# Shaping a nanobody against an RXLR effector WY domain

The target is a WY-domain-containing RXLR effector from the Peronosporaceae, a family of plant pathogens. Its site is a largely helical surface where acidic side chains lie beside lysines and a hydrophobic patch.

Target sequence: MAKPMKFANEGVPKNWQGKDWQTFKWAMMNVFKENDLKDIAVGDMTEAMLASASNEAKEKFKKCRIKIMRMIGTSVPPEVLQQIRDKETGSEMWAELCSLYEGKQSEAIKAYTTRRLETEL

Starting nanobody: QLQLVESGGGLVQAGGSLRLSCTASGSFDNAGWFRQGPGKEREFVAYIARNGGRTYYADSVKGRFTISRDNAKNTLYLQMNSLKSEDTAVYYCAAGQGSRIGEWVWGKGTRVTVSS

Predicted starting complex, target first:
Amino acid sequence: MAKPMKFANEGVPKNWQGKDWQTFKWAMMNVFKENDLKDIAVGDMTEAMLASASNEAKEKFKKCRIKIMRMIGTSVPPEVLQQIRDKETGSEMWAELCSLYEGKQSEAIKAYTTRRLETEL
Amino acid sequence: QLQLVESGGGLVQAGGSLRLSCTASGSFDNAGWFRQGPGKEREFVAYIARNGGRTYYADSVKGRFTISRDNAKNTLYLQMNSLKSEDTAVYYCAAGQGSRIGEWVWGKGTRVTVSS
Repeated sequence: MAKPMKFANEGVPKNWQGKDWQTFKWAMMNVFKENDLKDIAVGDMTEAMLASASNEAKEKFKKCRIKIMRMIGTSVPPEVLQQIRDKETGSEMWAELCSLYEGKQSEAIKAYTTRRLETEL
Repeated sequence: QLQLVESGGGLVQAGGSLRLSCTASGSFDNAGWFRQGPGKEREFVAYIARNGGRTYYADSVKGRFTISRDNAKNTLYLQMNSLKSEDTAVYYCAAGQGSRIGEWVWGKGTRVTVSS
């Protein structure tokens, strides 16, 4: 039986082994929601939107981005972290992580769908 | 799809106040107010996170405008005080839907005219 994920005090997944992406994503998204960070993490709120904002608002936004970066960095295994840590922001790290795992799932779904269509013709 | 309807716009003298409302057809995630003045690009005015705790303001409106939300009424507000002629614009509310990341829904706008 595979070892289940563990959770830190903030509910951040620990010891994730890179399996069952959907459960990991669900857990992380709930952590973002609970910390009122989902909008920044998924890129709904961007630095460009704040171009005309006050310096206080810009600094608050930067602190949120750092918090997201920390949450992601402490939740993924080292080999996954190496693939995403070169990003400058937590939202970019999250987008890259989603791309890595949803790209894999998308390619598998594409291959399955193509094979099914070929057999039904 | 989520629908947003702004109200509360009108003509007001400089120094006056207006309260804009944006009523949504259902619950919404993060939200904001934007405005487009004559001959200008649409610009950010104010933003509020889902829980109502995080707010952000354009420098030009900070201290004069207050964004708020009433999630029980699916309504977003913009209290505009100490209005100036440069606040003249069409004001738009916009909201995230949660399930459609990056795809904000926009209202049709309400016009605010500040006369000197």

Numbering runs sequentially along each chain and follows no antibody scheme. Every structure and effect on binding described here is computed rather than measured.

At the start, the binder meets target aspartates D36, D39 and D44, while its Y56 rests against target M45, L50, A57, K60 and F61. Each trial edits the template, meaning the best design so far, and is compared with it.

## Around target D39 and D44

Q: What does W104Y do in the binder's CDR3 loop?

A: It is predicted to be very damaging. The tryptophan hydrogen-bonds to the backbone of target D44 and lies against target M49, whereas the tyrosine variant cannot be placed reliably. A smaller ring with a differently positioned donor may be unable to do both jobs.

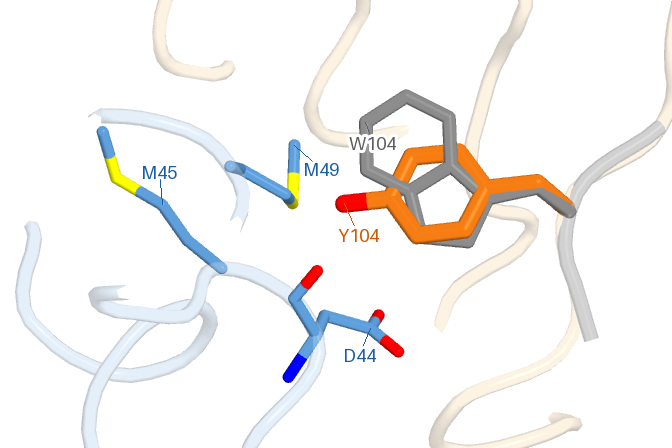
W104Y overlaid on the earlier pose, with the old side chain gray, the new one orange, and target D44, M45 and M49 blue. The close-ups each come from a single predicted structure, whose polar contacts are dashed; the text follows the consensus of the predictions, so the two can differ.

Q: How does Y47I fare, at the edge of the binder's CDR2?

A: It ranks far worse. Y47 hydrogen-bonds to target D39 and presses against target M45 and M49. Isoleucine keeps the hydrophobic character but has neither ring nor hydroxyl, which may be why no dependable complex emerges.

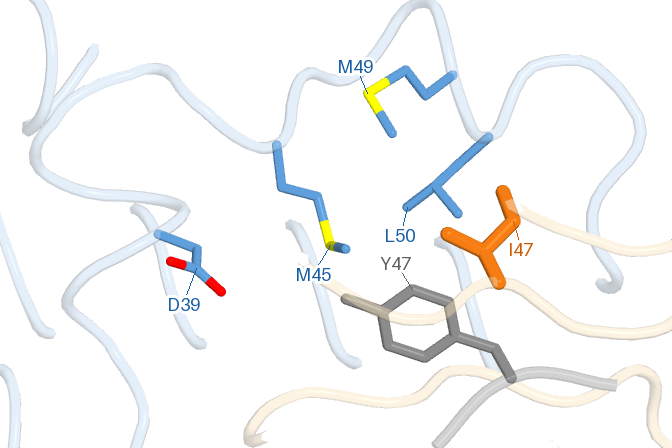
Y47I beside target D39, M45, M49 and L50.

Q: What follows from N30L in the binder's CDR1?

A: The variant is expected to be a much weaker binder. N30 sits against target D39, and with leucine the binding arrangement becomes uncertain. A nonpolar group is plausibly a poor neighbor for a carboxylate, which needs water or polar partners.

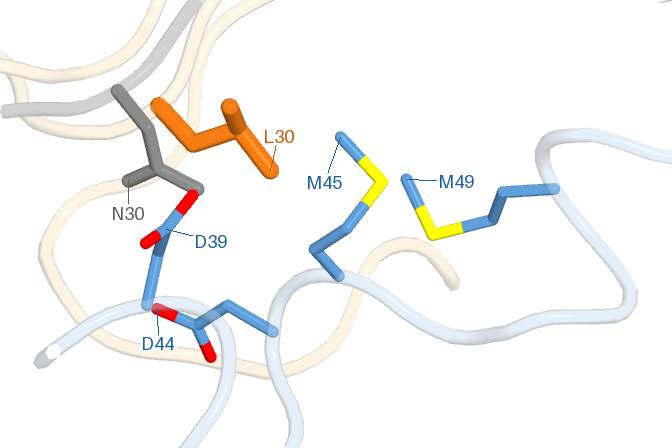
N30L with target D39, D44, M45 and M49.

Q: And G102I, in the binder's CDR3?

A: This is computed to be highly unfavorable. The glycine backbone hydrogen-bonds to target D44, while the variant has no convincing fit. A branched side chain may crowd the loop or forbid a bend that glycine allows.

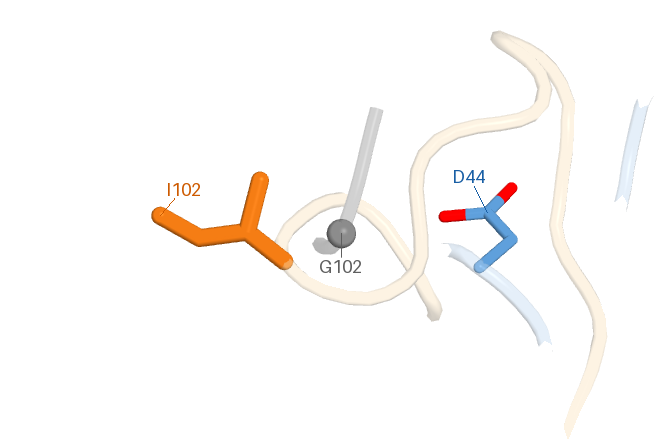
G102I overlaid on the earlier pose, near target D44.

## The stretch from target D36 to I40

Q: What happens when D29E lengthens an acidic side chain in the binder's CDR1?

A: The edit is predicted to be helpful, and it enters the template. D29 forms a salt bridge with target K38, yet E29 only grazes that lysine in this model. The contacts do not explain the gain.

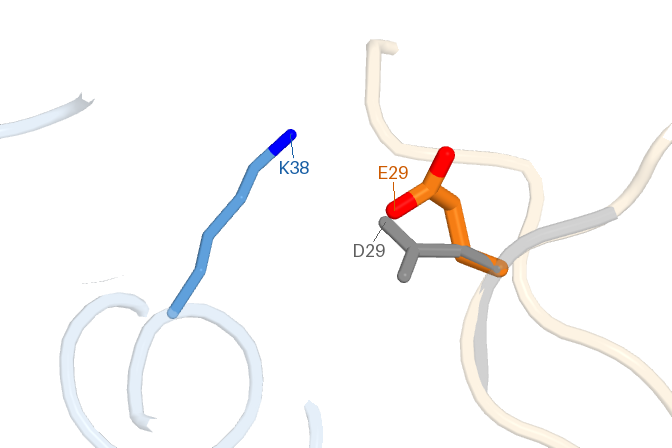
D29E next to target K38.

Q: How does the binder respond to a flexible side chain, with Y47M?

A: The change is predicted to be very harmful. Methionine could in principle nestle against target M45 and M49, but it cannot reproduce tyrosine's hydrogen bond to target D39. The variant's placement is unresolved, suggesting again that hydrophobicity alone is insufficient here.

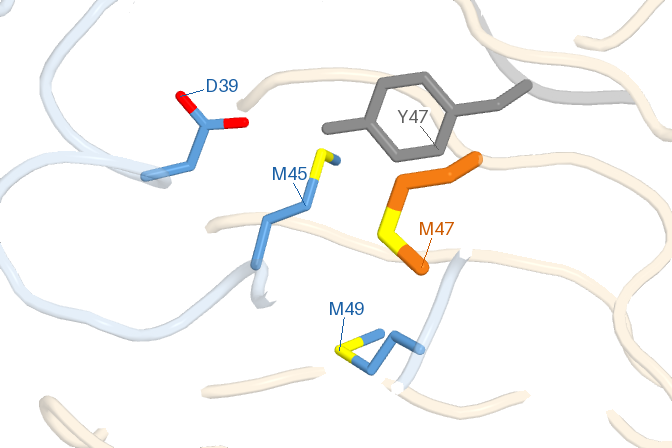
Y47M among target D39, M45 and M49.

Q: What about N51F in the binder's CDR2?

A: It ranks far worse. The small, polar asparagine lies against target D36, and no trustworthy arrangement appears with phenylalanine. The ring may be too bulky or too nonpolar for that spot.

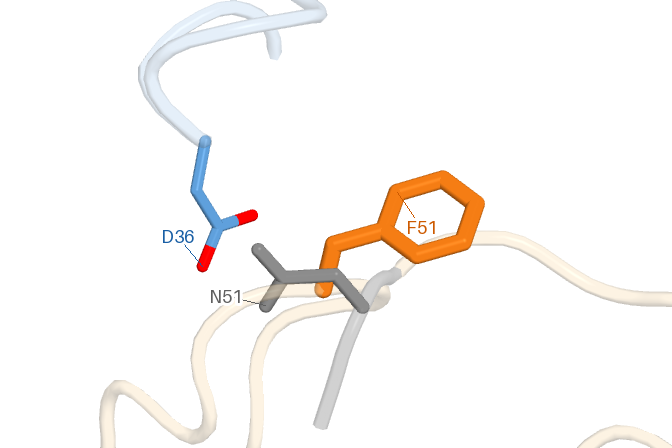
N51F beside target D36.

Q: Further along that loop, what is the effect of R54W?

A: A much weaker binder is expected. R54 forms salt bridges with target D36 and D39, hydrogen-bonds to the D36 backbone and leans on target I40. The tryptophan variant cannot be positioned with confidence, probably because it gives up both charge and flexible reach.

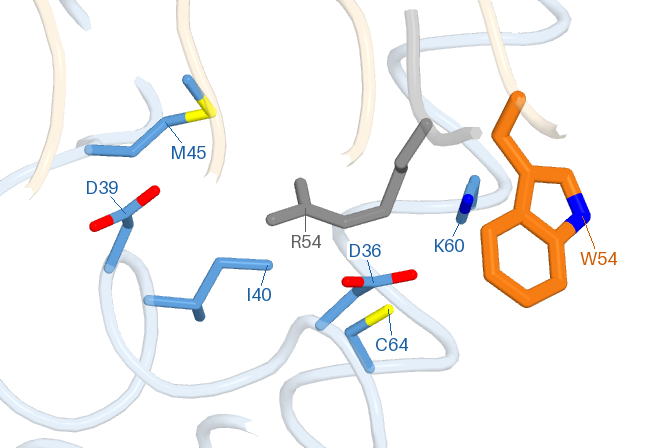
R54W with target D36, D39, I40, M45, K60 and C64.

Q: How do the binder edits Y47W and N51E fare together?

A: The pair is computed to be strongly unfavorable, with no reliable complex. Tryptophan removes the hydroxyl that bonds to target D39, and glutamate brings a negative charge toward target D36. Either could be responsible, and this trial cannot separate them.

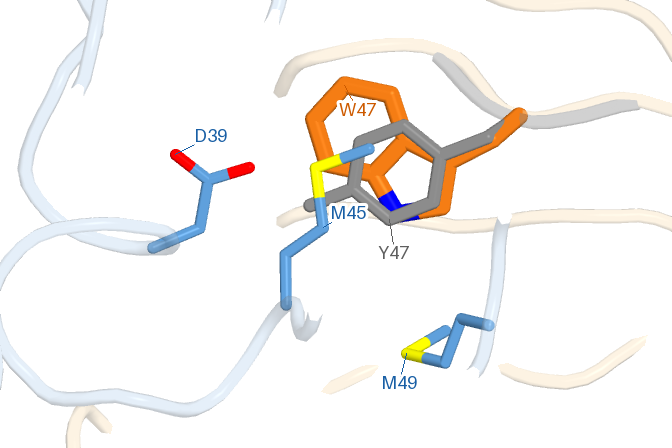
Y47W overlaid on the earlier pose, with target D39, M45 and M49.

## The binder's CDR2 and CDR3 regions

Q: With E29 now in the template, what does W104Y do?

A: Once more it is predicted to be severely damaging. Here binder W104 hydrogen-bonds to target D44 and rests on both D44 and M49. Tyrosine again leaves the fit uncertain, supporting the inference that the indole's shape matters.

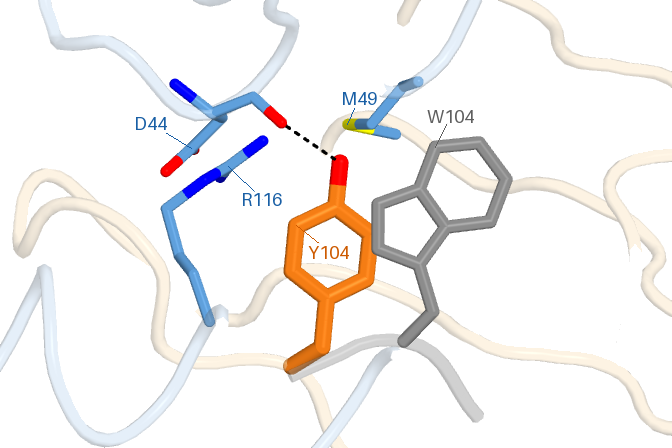
W104Y with target D44, M49 and R116.

Q: What comes of adding a hydroxyl to the binder's CDR2 through A49S?

A: It is predicted to be advantageous and is carried forward. Alanine scarcely reaches target D36 and D39, whereas serine hydrogen-bonds to D36, supplying a donor with little added bulk.

Other contacts shift too. The backbone of binder G53 now bonds to target D36, and those of binder Q97 and G98 to target D44. Binder R54 loses its salt bridge to D36, and binder I101 leaves target V42 and D44. The gain may reflect this whole rearrangement.

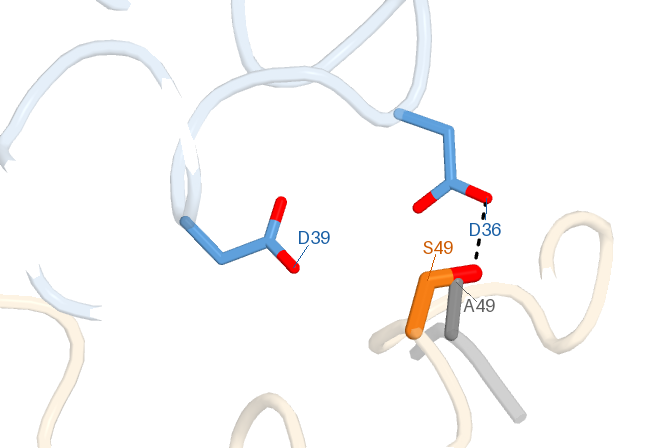
A49S near target D36 and D39.

Q: How does Y47I behave in a binder that carries S49?

A: It again ranks far worse. Tyrosine still bonds to target D39 and touches target M45 and M49, while the isoleucine variant finds no clear placement. The nearby serine apparently cannot compensate.

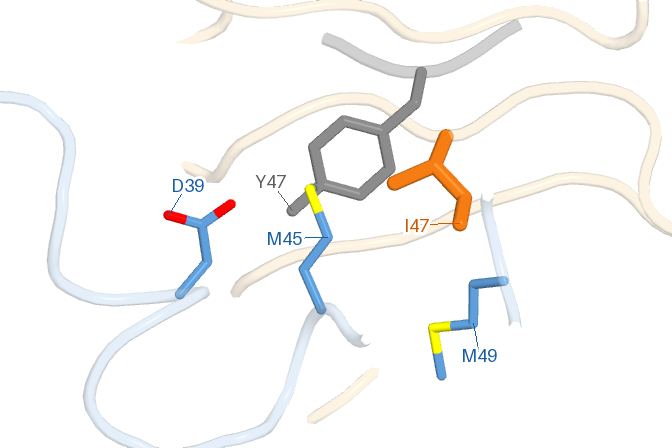
Y47I with target D39, M45 and M49.

Q: What does R100I do in the binder's CDR3?

A: It is computed to be unfavorable. R100 makes a backbone-to-backbone hydrogen bond with target V42 and also bonds to the backbone of target S91; isoleucine keeps no consistent contact. Binder Q97 and G98 lose their bonds to target D44, although binder G102 gains one and I101 returns to target V42. Arginine's long polar side chain may help hold the loop in position.

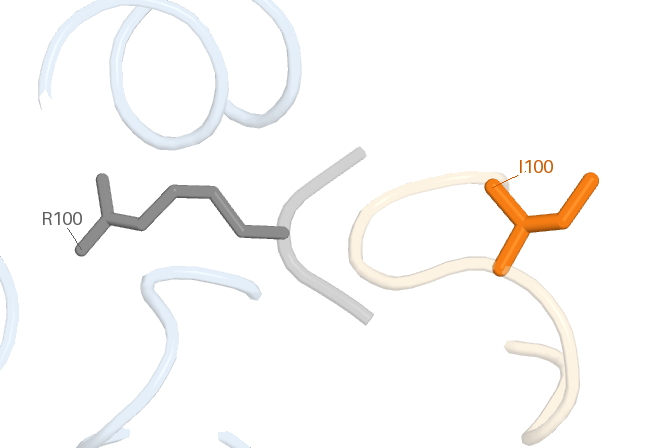
R100I, with the old binder overlaid on the new pose and no target residue near enough to draw.

Q: What if R50A and I101G trim the binder's CDR2 and CDR3 at once?

A: The result is expected to be a stronger binder, and both edits join the template. Position 50 only brushes target D36 before and after. I101 has no stable contact, and G101 just skims target G43. These contacts do not explain the improvement, and neither edit can be credited alone.

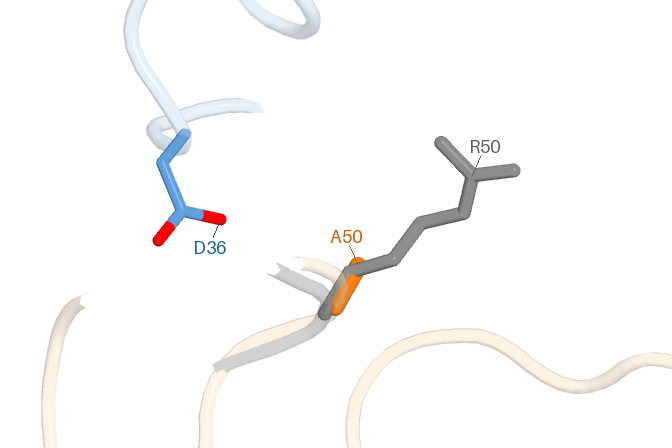
R50A near target D36.

## Facing target K38, D36 and D44

Q: What happens when E29D restores the binder's original aspartate?

A: The design ranks worse, so E29 stays. Both residues now lie against target K38 and form a salt bridge with it. Elsewhere, binder F44 loses contact with target L50, and binder G53 and Q97 lose their backbone bonds to target D36 and D44 respectively, while binder N30 gains packing against D44. Glutamate's length may let it reach the lysine without displacing the rest of the binder.

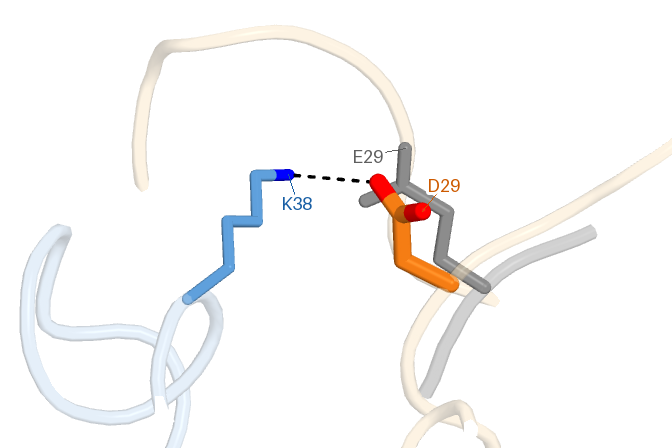
E29D beside target K38.

Q: How does the binder fare with N51E and W104N combined?

A: Together they are predicted to be very harmful, and no credible complex results. In the template, N51 touches target D36 and bonds to it through its backbone, while W104 engages target D44 and M49. Charge repulsion and the loss of a broad aromatic surface are both plausible causes, but neither is isolated.

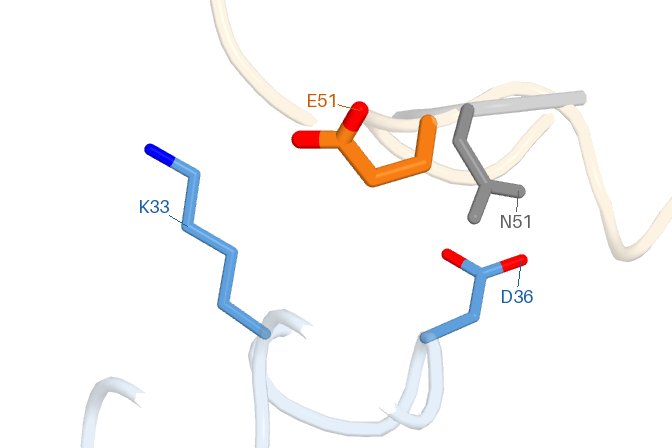
N51E with target K33 and D36.

## The whole interface

The best design carries D29E, A49S, R50A and I101G. It ranks far better than the starting nanobody, and its interface is predicted with moderate confidence.

Final nanobody: QLQLVESGGGLVQAGGSLRLSCTASGSFENAGWFRQGPGKEREFVAYISANGGRTYYADSVKGRFTISRDNAKNTLYLQMNSLKSEDTAVYYCAAGQGSRGGEWVWGKGTRVTVSS

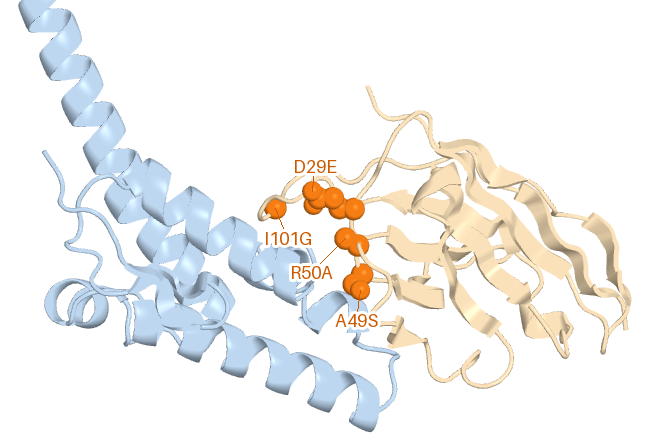
The final complex, with the target pale blue, the binder pale orange, and side chains that differ from the start as orange spheres.

The predictions favor a binder that surrounds the target's aspartates with polar partners. Target D36 takes a small hydroxyl from binder S49 and backbone bonds from N51 and G53. Target D39 takes binder Y47's hydroxyl and R54's positive charge. Target D44 takes bonds from binder N30, W104 and the Q97 and G98 backbones.

They also favor tyrosine at binder position 47 and tryptophan at 104 against the target's methionines, glutamate over aspartate at 29 opposite target K38, and arginine at 100 reaching toward target S91. Small residues at binder positions 50 and 101 are favored as a pair. Binder F44 and Y56 cover the hydrophobic patch and K62 pairs with target E56, though no trial tests them.

The changes to avoid, according to these predictions, are replacing binder Y47 or W104, putting hydrophobic side chains in place of the polar N30, N51, R54 or R100, and adding branched bulk at G102.